The target was the HEPN domain protein from Ammonifex degensii.

Target sequence: MPERSTDWIKQARRDLEAARRMAQEAFFEWACFVSQQAAEKAVKAVFQKLGGLAWGHSVFELLRALQTKVKVGEEILDCARTLDKFYVPARYPNGFAAGSPFEYFTEKEAENALFCAGRIVEFCEGILAREGRAPEGPEKRSRTPRPGE

Starting minibinder sequence: MAGLSKEEREKKIEAILRSFAKAYVEAYKRGDGSFELDQIIGAMYLGEIDADDIIDAVLAMIDDPKFRKRYNELVKEMMQ

Structure prediction before any mutation:
Amino acid sequence: MPERSTDWIKQARRDLEAARRMAQEAFFEWACFVSQQAAEKAVKAVFQKLGGLAWGHSVFELLRALQTKVKVGEEILDCARTLDKFYVPARYPNGFAAGSPFEYFTEKEAENALFCAGRIVEFCEGILAREGRAPEGPEKRSRTPRPGE
Amino acid sequence: MAGLSKEEREKKIEAILRSFAKAYVEAYKRGDGSFELDQIIGAMYLGEIDADDIIDAVLAMIDDPKFRKRYNELVKEMMQ
């Protein structure tokens, strides 16, 4: 449904702003986590618009799956790899492997996470804007396959 | 927390802050370098806490000093 892609991208923007506020208040680990959440939602918004399966929480894997439909540059994929470090607690069962103590989440890491999320959200908004300029008409009818076509 | 009354919102934030404090204290008492964020993210993936509620609770601590104070009180109490 078209309204679902609008809801996902709107929430992604709200998450990105929340992450900025968290970084300003020195909640650097939360800023990193929420930056990943913003990017994830933005990519899922594109899947809602273009169709296709949007499984999981890895921004990189979602963008790789999206490559069958749109060009995704190396910078965007690198941003996704950066952000994926912040969503996977079960991947690191010992205390220091991924969840590092508070002193490992620095202002510089939060700034980098915000930058990467901003680039991915902007990339996704660009795709949505191009698709939103499609001719008026029943878009779902044009996407519904007919028997024997 | 959209659609919640002020009282319902504050009760929900309180419950989430208790989870934050518990995760912090448990990681601290374990003493192995565990991090409270990992526990909360794990709870999120198990469906025990919604990601949007986590975000709202952190923002509440930013927006209203009473919630940051409340979190600190909960940590202090649980450390005892």
């Amino acid at each position: 449904m078209p309204e679902r892609s609008t809801d996902w991208i709107k929430q992604a923007r709200r998450d990105l702003e929340a992450a900025r506020r968290m970084a300003q208040e020195a909640f650097f680990e939360w800023a990193c986590f929420v930056s990943q959440q913003a990017a994830e939602k933005a990519v899922k918004a594109v899947f809602q618009k273009l169709g296709g399966l949007a499984w999981g929480h890895s921004v990189f894997e979602l963008l790789r799956a999206l490559q069958t439909k749109v060009k995704v540059g190396e910078e965007i994929l690198d941003c996704a790899r950066t952000l994926d470090k912040f969503y996977v607690p079960a991947r690191y069962p010992n205390g220091f492997a991924a969840g590092s103590p508070f002193e490992y989440f620095t202002e510089k890491e939060a700034e980098n996470a915000l930058f990467c999320a901003g680039r991915i959200v902007e990339f996704c908004e660009g795709i949505l804007a191009r698709e939103g300029r499609a001719p008026e008409g029943p878009e779902k009818r044009s996407r519904t396959p007919r028997p024997g076509e | 927390m959209a659609g919640l009354s002020k009282e319902e919102r504050e009760k929900k934030i309180e419950a989430i802050l208790r989870s934050f404090a518990k995760a912090y204290v448990e990681a601290y008492k374990r003493g192995d370098g565990s991090f409270e964020l990992d526990q909360i993210i794990g709870a999120m993936y198990l469906g025990e806490i919604d990601a949007d509620d986590i975000i709202d609770a952190v923002l509440a601590m930013i927006d209203d000093p009473k919630f940051r104070k409340r979190y600190n009180e909960l940590v202090k109490e649980m450390m005892q």

All structures and changes in binding described here came from computation, and none was measured.

Round 1 tried Ser34Phe in the binder's second helix, where the serine had no consistent contact with the target. Predicted binding was essentially unchanged, so the starting design remained the baseline. The new ring only grazed target Phe102, probably burying too little surface to matter.

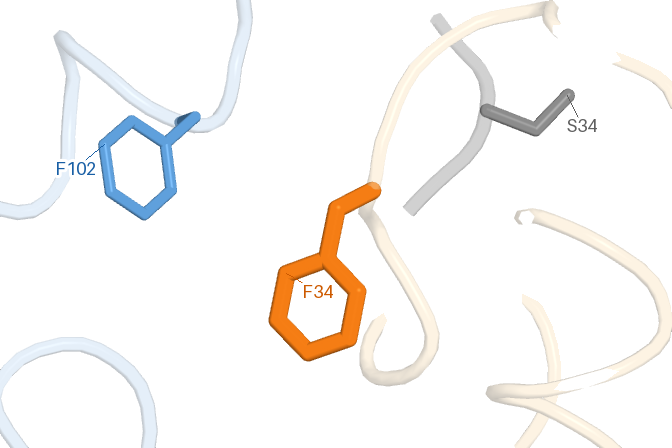
Ser34Phe near target Phe102, with the old binder overlaid on the new pose, the old side chain in gray, the new one in orange and the target in blue. In every panel, a dashed line is a polar contact in that particular model; the description keeps to bonds found in a majority of the models.

Round 2 made Phe20Trp in helix 1, replacing a ring that rested against target Trp30. The modelled interaction got weaker, and the mutation was dropped. The tryptophan still met Trp30, but binder Val58 lost target Phe27, suggesting that the larger ring disturbed the neighboring packing.

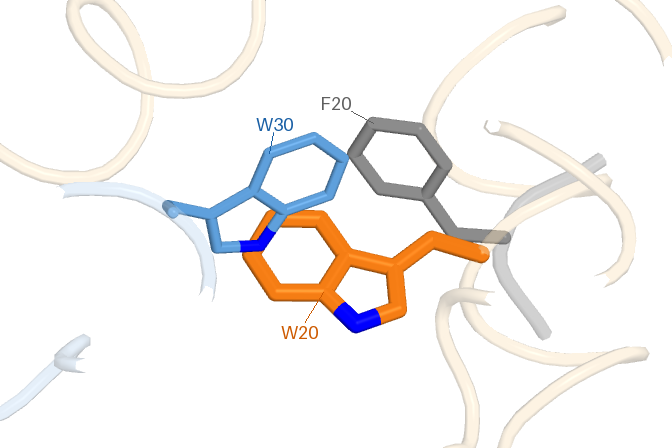
Phe20Trp beside target Trp30.

Round 3 paired Asp38Asn in helix 2 with Val58Trp in helix 3. The aspartate had brushed target Gly99, while the valine sat among target Met22, Phe27 and Trp30. The pair scored below the baseline. Asn38 made only glancing contacts and Trp58 kept the valine's partners, but the binder shifted and its Leu59 left target Met22. Crowding by the tryptophan was a plausible cause, though neither mutation was tested alone.

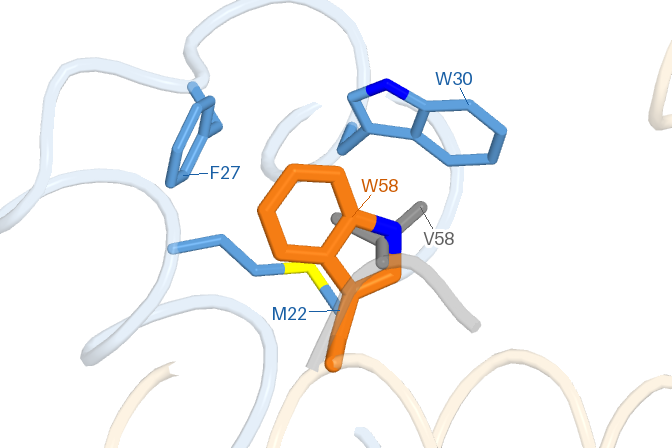
Val58Trp with target Met22, Phe27 and Trp30.

In round 4, Asp63Glu lengthened a helix 3 residue that formed a salt bridge with target Arg21. This was predicted to diminish binding. The bridge survived, but the binder moved: its Ala51 gained target Phe33 and Gln37, while its Ile41 and Met44 lost Phe33 and its Tyr45 lost His57. Accommodating the longer acid may have cost helix 2 its packing.

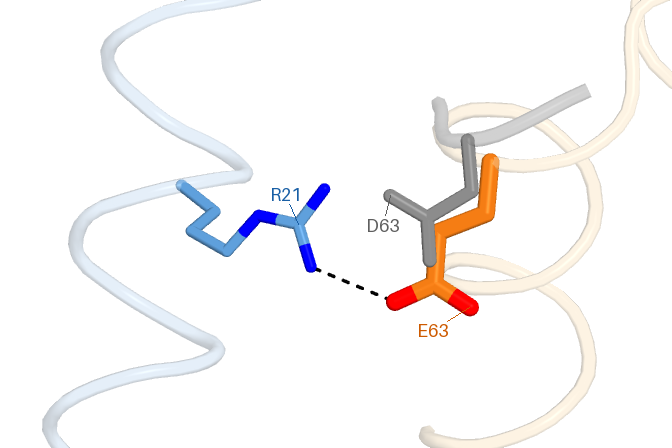
Asp63Glu next to target Arg21.

Round 5 combined Ile62Ser in helix 3 with Arg68Gln in helix 4. Both original residues lay against target Phe27, and the isoleucine also touched Met22 and Glu25. The variant was expected to be a much weaker binder, and it could not be placed reliably on the target. Loss of nonpolar cover around Phe27 was a reasonable explanation, to which either mutation could have contributed.

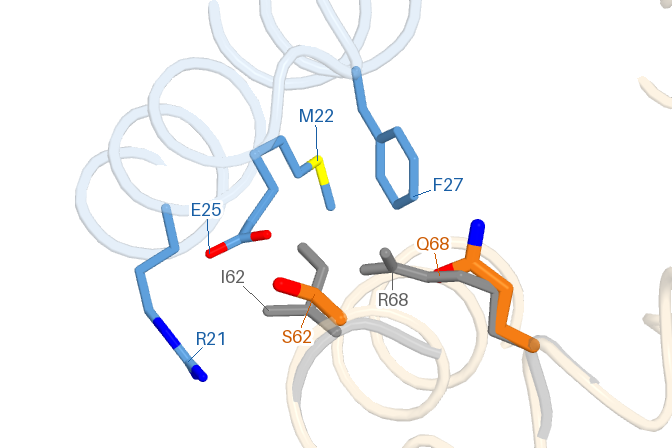
Ile62Ser and Arg68Gln overlaid on the earlier pose, with target Arg21, Met22, Glu25 and Phe27.

Leu37Asn and Asp63Gln followed in round 6. The leucine, in helix 2, had contacted target Trp30, and the aspartate had paired with target Arg21. Together the mutations weakened the modelled interaction. Asn37 found no stable partner, Gln63 only skimmed Arg21, and the repositioned helix 2 lost contacts with target Phe33 and His57. Giving up both a hydrophobic contact and a charge pair probably outweighed the packing gained along helix 3.

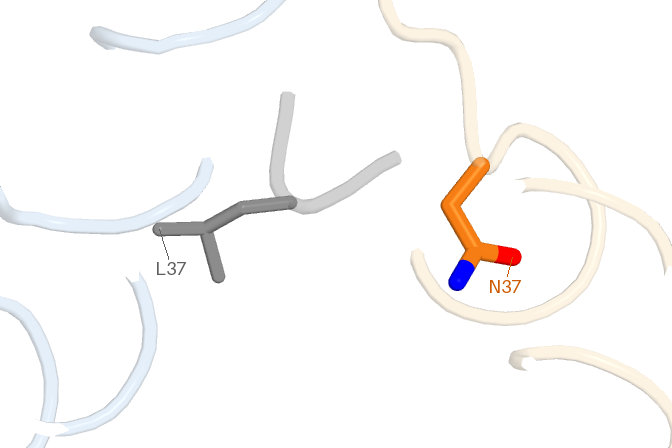
Leu37Asn, with the old binder overlaid on the new pose and no target residue near enough to show.

Round 7 introduced Ser34Asn and Ile41Phe in helix 2, where the serine had no regular partner and the isoleucine touched target Phe33. The design scored about level with the baseline and was not kept. In a shifted pose, Asn34 reached target Pro101 and Phe41 reached Val88 and Ala90, while binder Met44 and Tyr45 lost contacts. The gains and losses apparently cancelled.

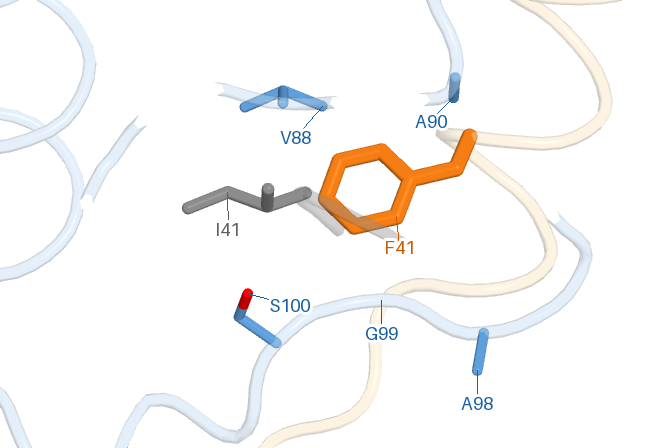
Ile41Phe near target Val88 and Ala90, with the old binder overlaid on the new pose.

Round 8 tested Phe35Tyr with Val58Ser. The helix 2 phenylalanine had leaned on target Glu29 and Pro101, and the valine on Met22, Phe27 and Trp30. Predicted binding fell sharply, and no dependable pose emerged. A small polar serine seemed a poor match for that hydrophobic patch, but the tyrosine's share was unknown.

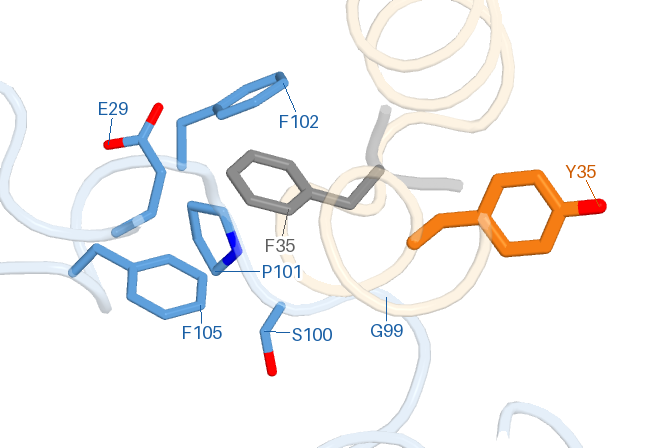
Phe35Tyr with target Glu29, Pro101, Phe102 and Phe105.

Round 9 changed that valine alone, with Val58Tyr facing target Met22, Phe27 and Trp30. It scored far below the baseline and again gave no trustworthy pose. The site may have disfavored a bulky ring carrying a hydroxyl. Size alone was an incomplete explanation, since the tryptophan variant had kept its contacts there.

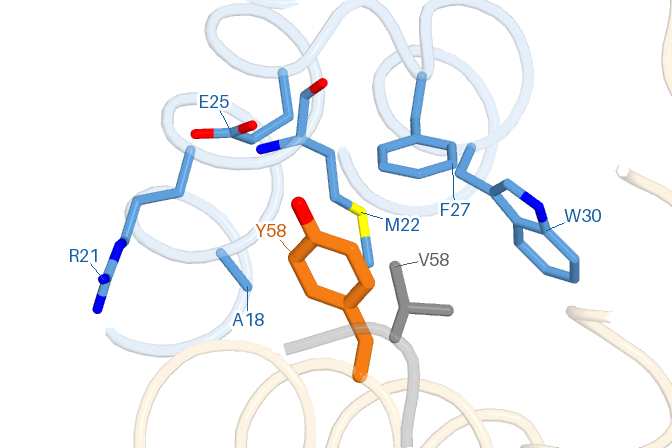
Val58Tyr among target Met22, Glu25, Phe27 and Trp30.

Round 10 made Gly33Pro at the start of helix 2, where the glycine lightly touched target Phe96 and Pro101. The mutation was predicted to boost binding, and this design became the baseline. The pose adjusted, with Pro33 against target Phe102 and Tyr104 and binder Ile41 against target Tyr87. Proline offers a nonpolar ring and often suits the first turn of a helix, so both packing and rigidity may have helped.

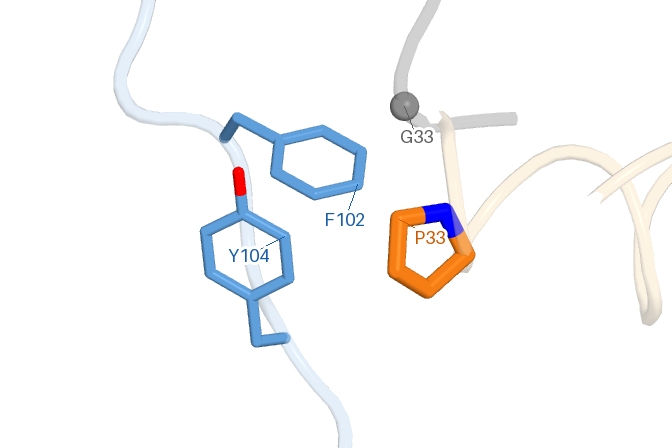
Gly33Pro with target Phe102 and Tyr104, the old binder overlaid on the new pose.

Round 11 added Asp32Asn in a loop and Ile55Thr in helix 3. The aspartate had grazed target Phe102, and the isoleucine had rested on target Met22 and Val34. The modelled interaction got stronger, and both mutations were carried forward. Their own contacts did not explain why, as Asn32 had no lasting partner and Thr55 made only faint contacts. The benefit may have been indirect, because binder Tyr24 gained target Pro101 and binder Ala51 gained target Gln37.

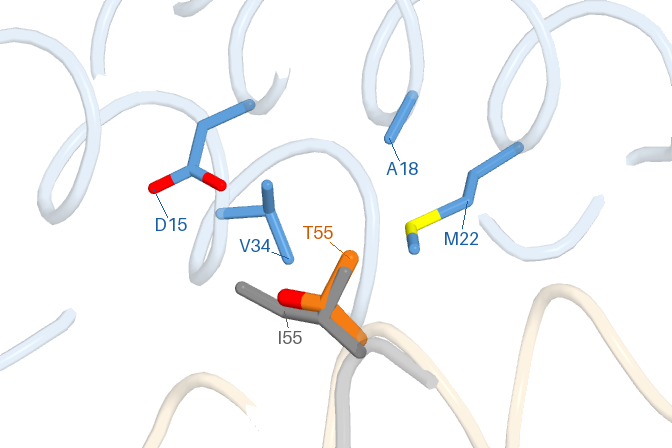
Ile55Thr with target Asp15, Ala18, Met22 and Val34.

Round 12 brought Tyr28Phe in helix 1 together with Leu37Phe. The tyrosine had lain along target Gly99 and Ser100, and the leucine against Glu29, Trp30 and Phe105. The result was expected to be a weaker binder. Phe28 lost steady contact, and although Phe37 added target Phe33, binder Tyr24 and Pro33 came away from target Pro101 and Tyr104. Extra bulk at position 37 may have displaced the binder.

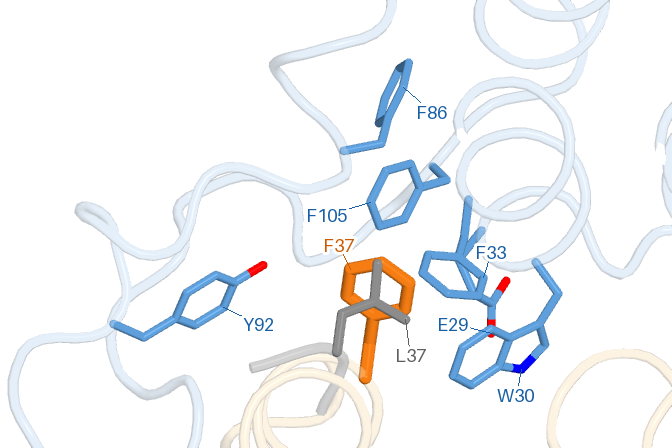
Leu37Phe among target Glu29, Trp30, Phe33 and Phe105.

In round 13, Phe20His replaced the ring adjoining target Trp30. It was predicted to diminish binding greatly. His20 still touched Trp30, but the pose changed, and binder Tyr24, Tyr28 and Pro33 lost target Pro101, Ser100 and Tyr104, respectively. Taken with the tryptophan result, this suggested that the position depended on phenylalanine's particular size and nonpolar character.

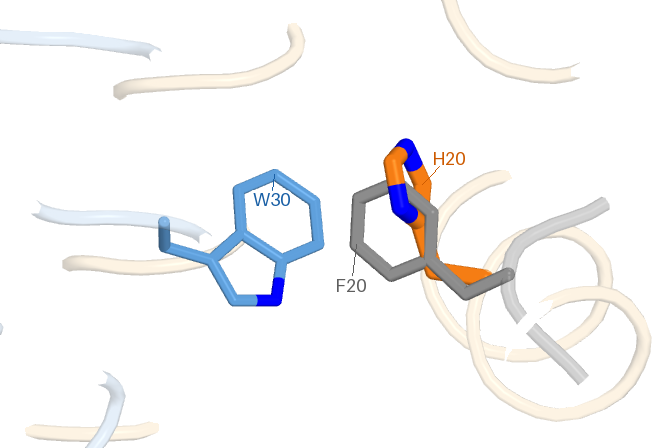
Phe20His beside target Trp30.

Round 14 combined Glu36Arg in helix 2 with Val58Ala. The glutamate had touched target Pro101 and the like-charged Glu29, while the valine occupied its patch of Met22, Phe27 and Trp30. The variant scored below the baseline. Arg36 formed no salt bridge or other steady contact, Ala58 no longer reached Phe27, and the binder settled differently. Any relief of charge repulsion was apparently too small to offset the lost packing.

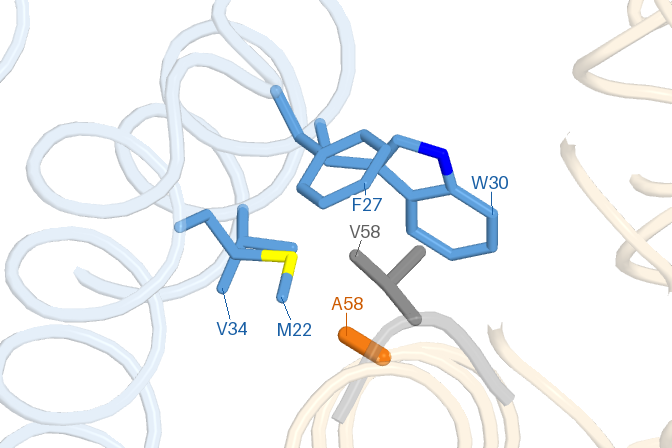
Val58Ala with target Met22, Phe27, Trp30 and Val34.

Round 15 revisited Phe20Trp, now with Val58Ile, enlarging two residues that shared target Trp30. The modelled interaction got much weaker. Both kept their partners, yet the binder shifted and lost contacts with target Ser100, Pro101 and Tyr104. Added volume around Trp30 probably disturbed the fit, although Phe20Trp had already been unfavorable alone and the isoleucine's effect remained uncertain.

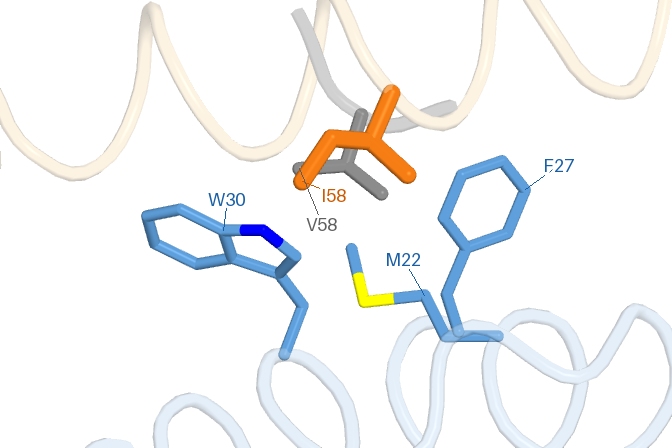
Val58Ile with target Met22, Phe27 and Trp30.

Asp38Gly and Leu59Phe made up round 16. The aspartate had no persistent contact, and the helix 3 leucine sat on target Ala18 and Met22. This design scored far below the baseline. Gly38 just reached target Pro89, while Phe59 kept Ala18 but traded Met22 for Arg21. The ring may have fitted poorly, and glycine may also have loosened helix 2.

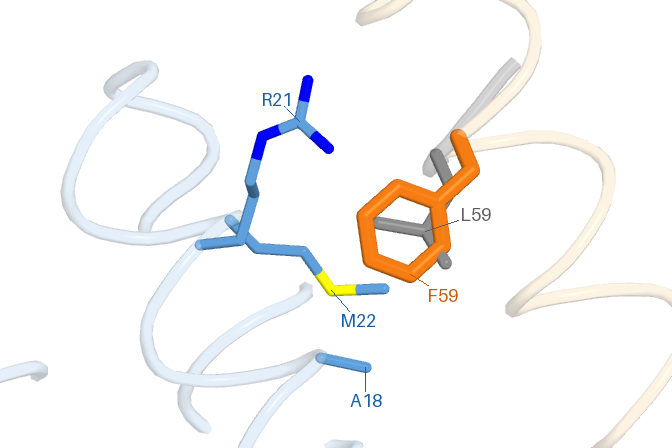
Leu59Phe with target Ala18, Arg21 and Met22.

Round 17 tried Tyr24Lys in helix 1 with Asp38Met. The tyrosine had contacted target Pro101, and the aspartate still lacked a partner. The variant was expected to be a stronger binder and became the baseline. Lys24 formed a salt bridge with target Glu29 and lay against Phe102, Met38 met target Pro89, and binder Tyr28 moved from target Ser100 to Phe102. The charge pair and the new hydrophobic contact were both plausible contributors, but their effects could not be separated.

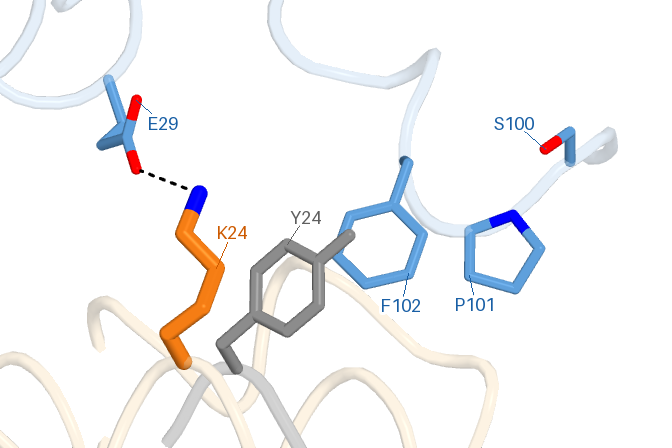
Tyr24Lys with target Glu29, Ser100, Pro101 and Phe102.

Round 18 tested Tyr28Phe alone, with the tyrosine now resting on target Phe102. Predicted binding held about steady, and the tyrosine stayed. Phe28 contacted target Gly99, Ser100, Pro101 and Tyr104, so the hydroxyl seemed dispensable. That pointed toward Leu37Phe as the problem in round 12, though the baseline had since changed.

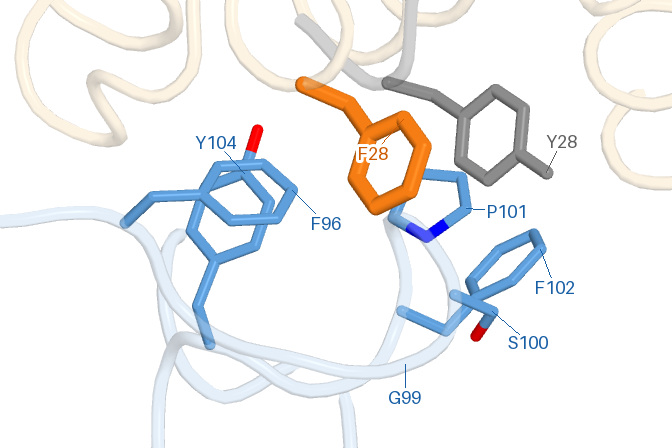
Tyr28Phe with target Gly99, Ser100, Pro101, Phe102 and Tyr104.

Round 19 paired Met44Gln in helix 2 with Leu59Tyr. The methionine had covered target Phe33, and the leucine Ala18 and Met22. The pair was predicted to diminish binding severely. In the altered pose, Gln44 only brushed target Phe33 and Gln37, and Tyr59 retained just Ala18. Both aromatic replacements at position 59 had thus lost Met22, suggesting that leucine fitted better, though the polar glutamine may also have hurt.

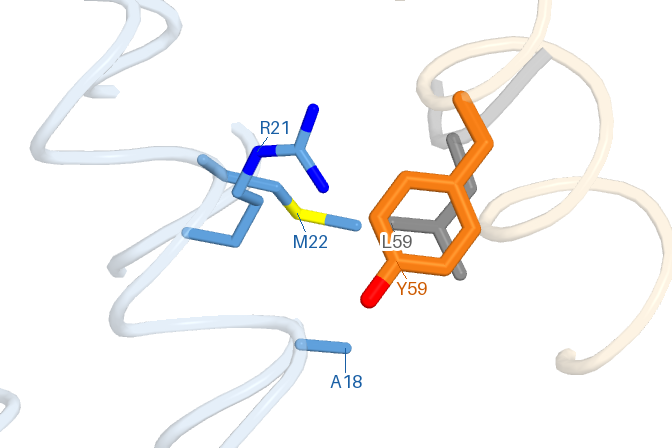
Leu59Tyr with target Ala18, Arg21 and Met22.

The best design was the one from round 17, carrying Tyr24Lys, Asp32Asn, Gly33Pro, Asp38Met and Ile55Thr. It scored far above the starting design, and its interface was predicted with confidence.

Final sequence: MAGLSKEEREKKIEAILRSFAKAKVEAYKRGNPSFELMQIIGAMYLGEIDADDITDAVLAMIDDPKFRKRYNELVKEMMQ

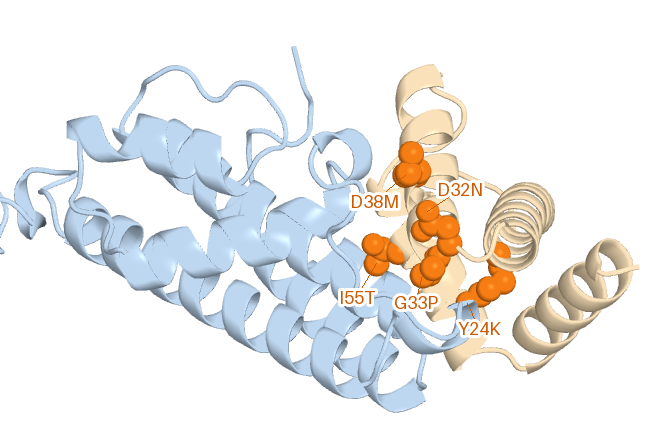
The final complex, with the target in pale blue, the binder in pale orange and the side chains that differ from the start as orange spheres.

Overall, the predictions favored closely fitted nonpolar side chains over target Met22, Phe27, Trp30 and Phe33. Binder Phe20, Leu37, Ile40 and Ile54 surrounded Trp30, Met44 covered Phe33, and Val58, Leu59 and Ile62 filled the area around Met22 and Phe27. Complementary charges bordered this core, with binder Lys24 paired to target Glu29, Asp52 to Arg4 and Lys41, Asp63 to Arg21, and Arg68 to Glu25. At position 63, the shorter aspartate was preferred over glutamate.

The predicted gains came mostly around the edges: proline at binder position 33 near target Tyr104, lysine at 24 together with methionine at 38, and the less easily explained pairing of Asn32 with Thr55. The changes to avoid were larger, smaller or more polar replacements for Phe20 and Val58, aromatic rings at 37 and 59, and polar residues at 37, 44 and 62, although many of these were tested only in pairs. The models favored keeping the shape of that core while adding packing and charge pairs at its rim.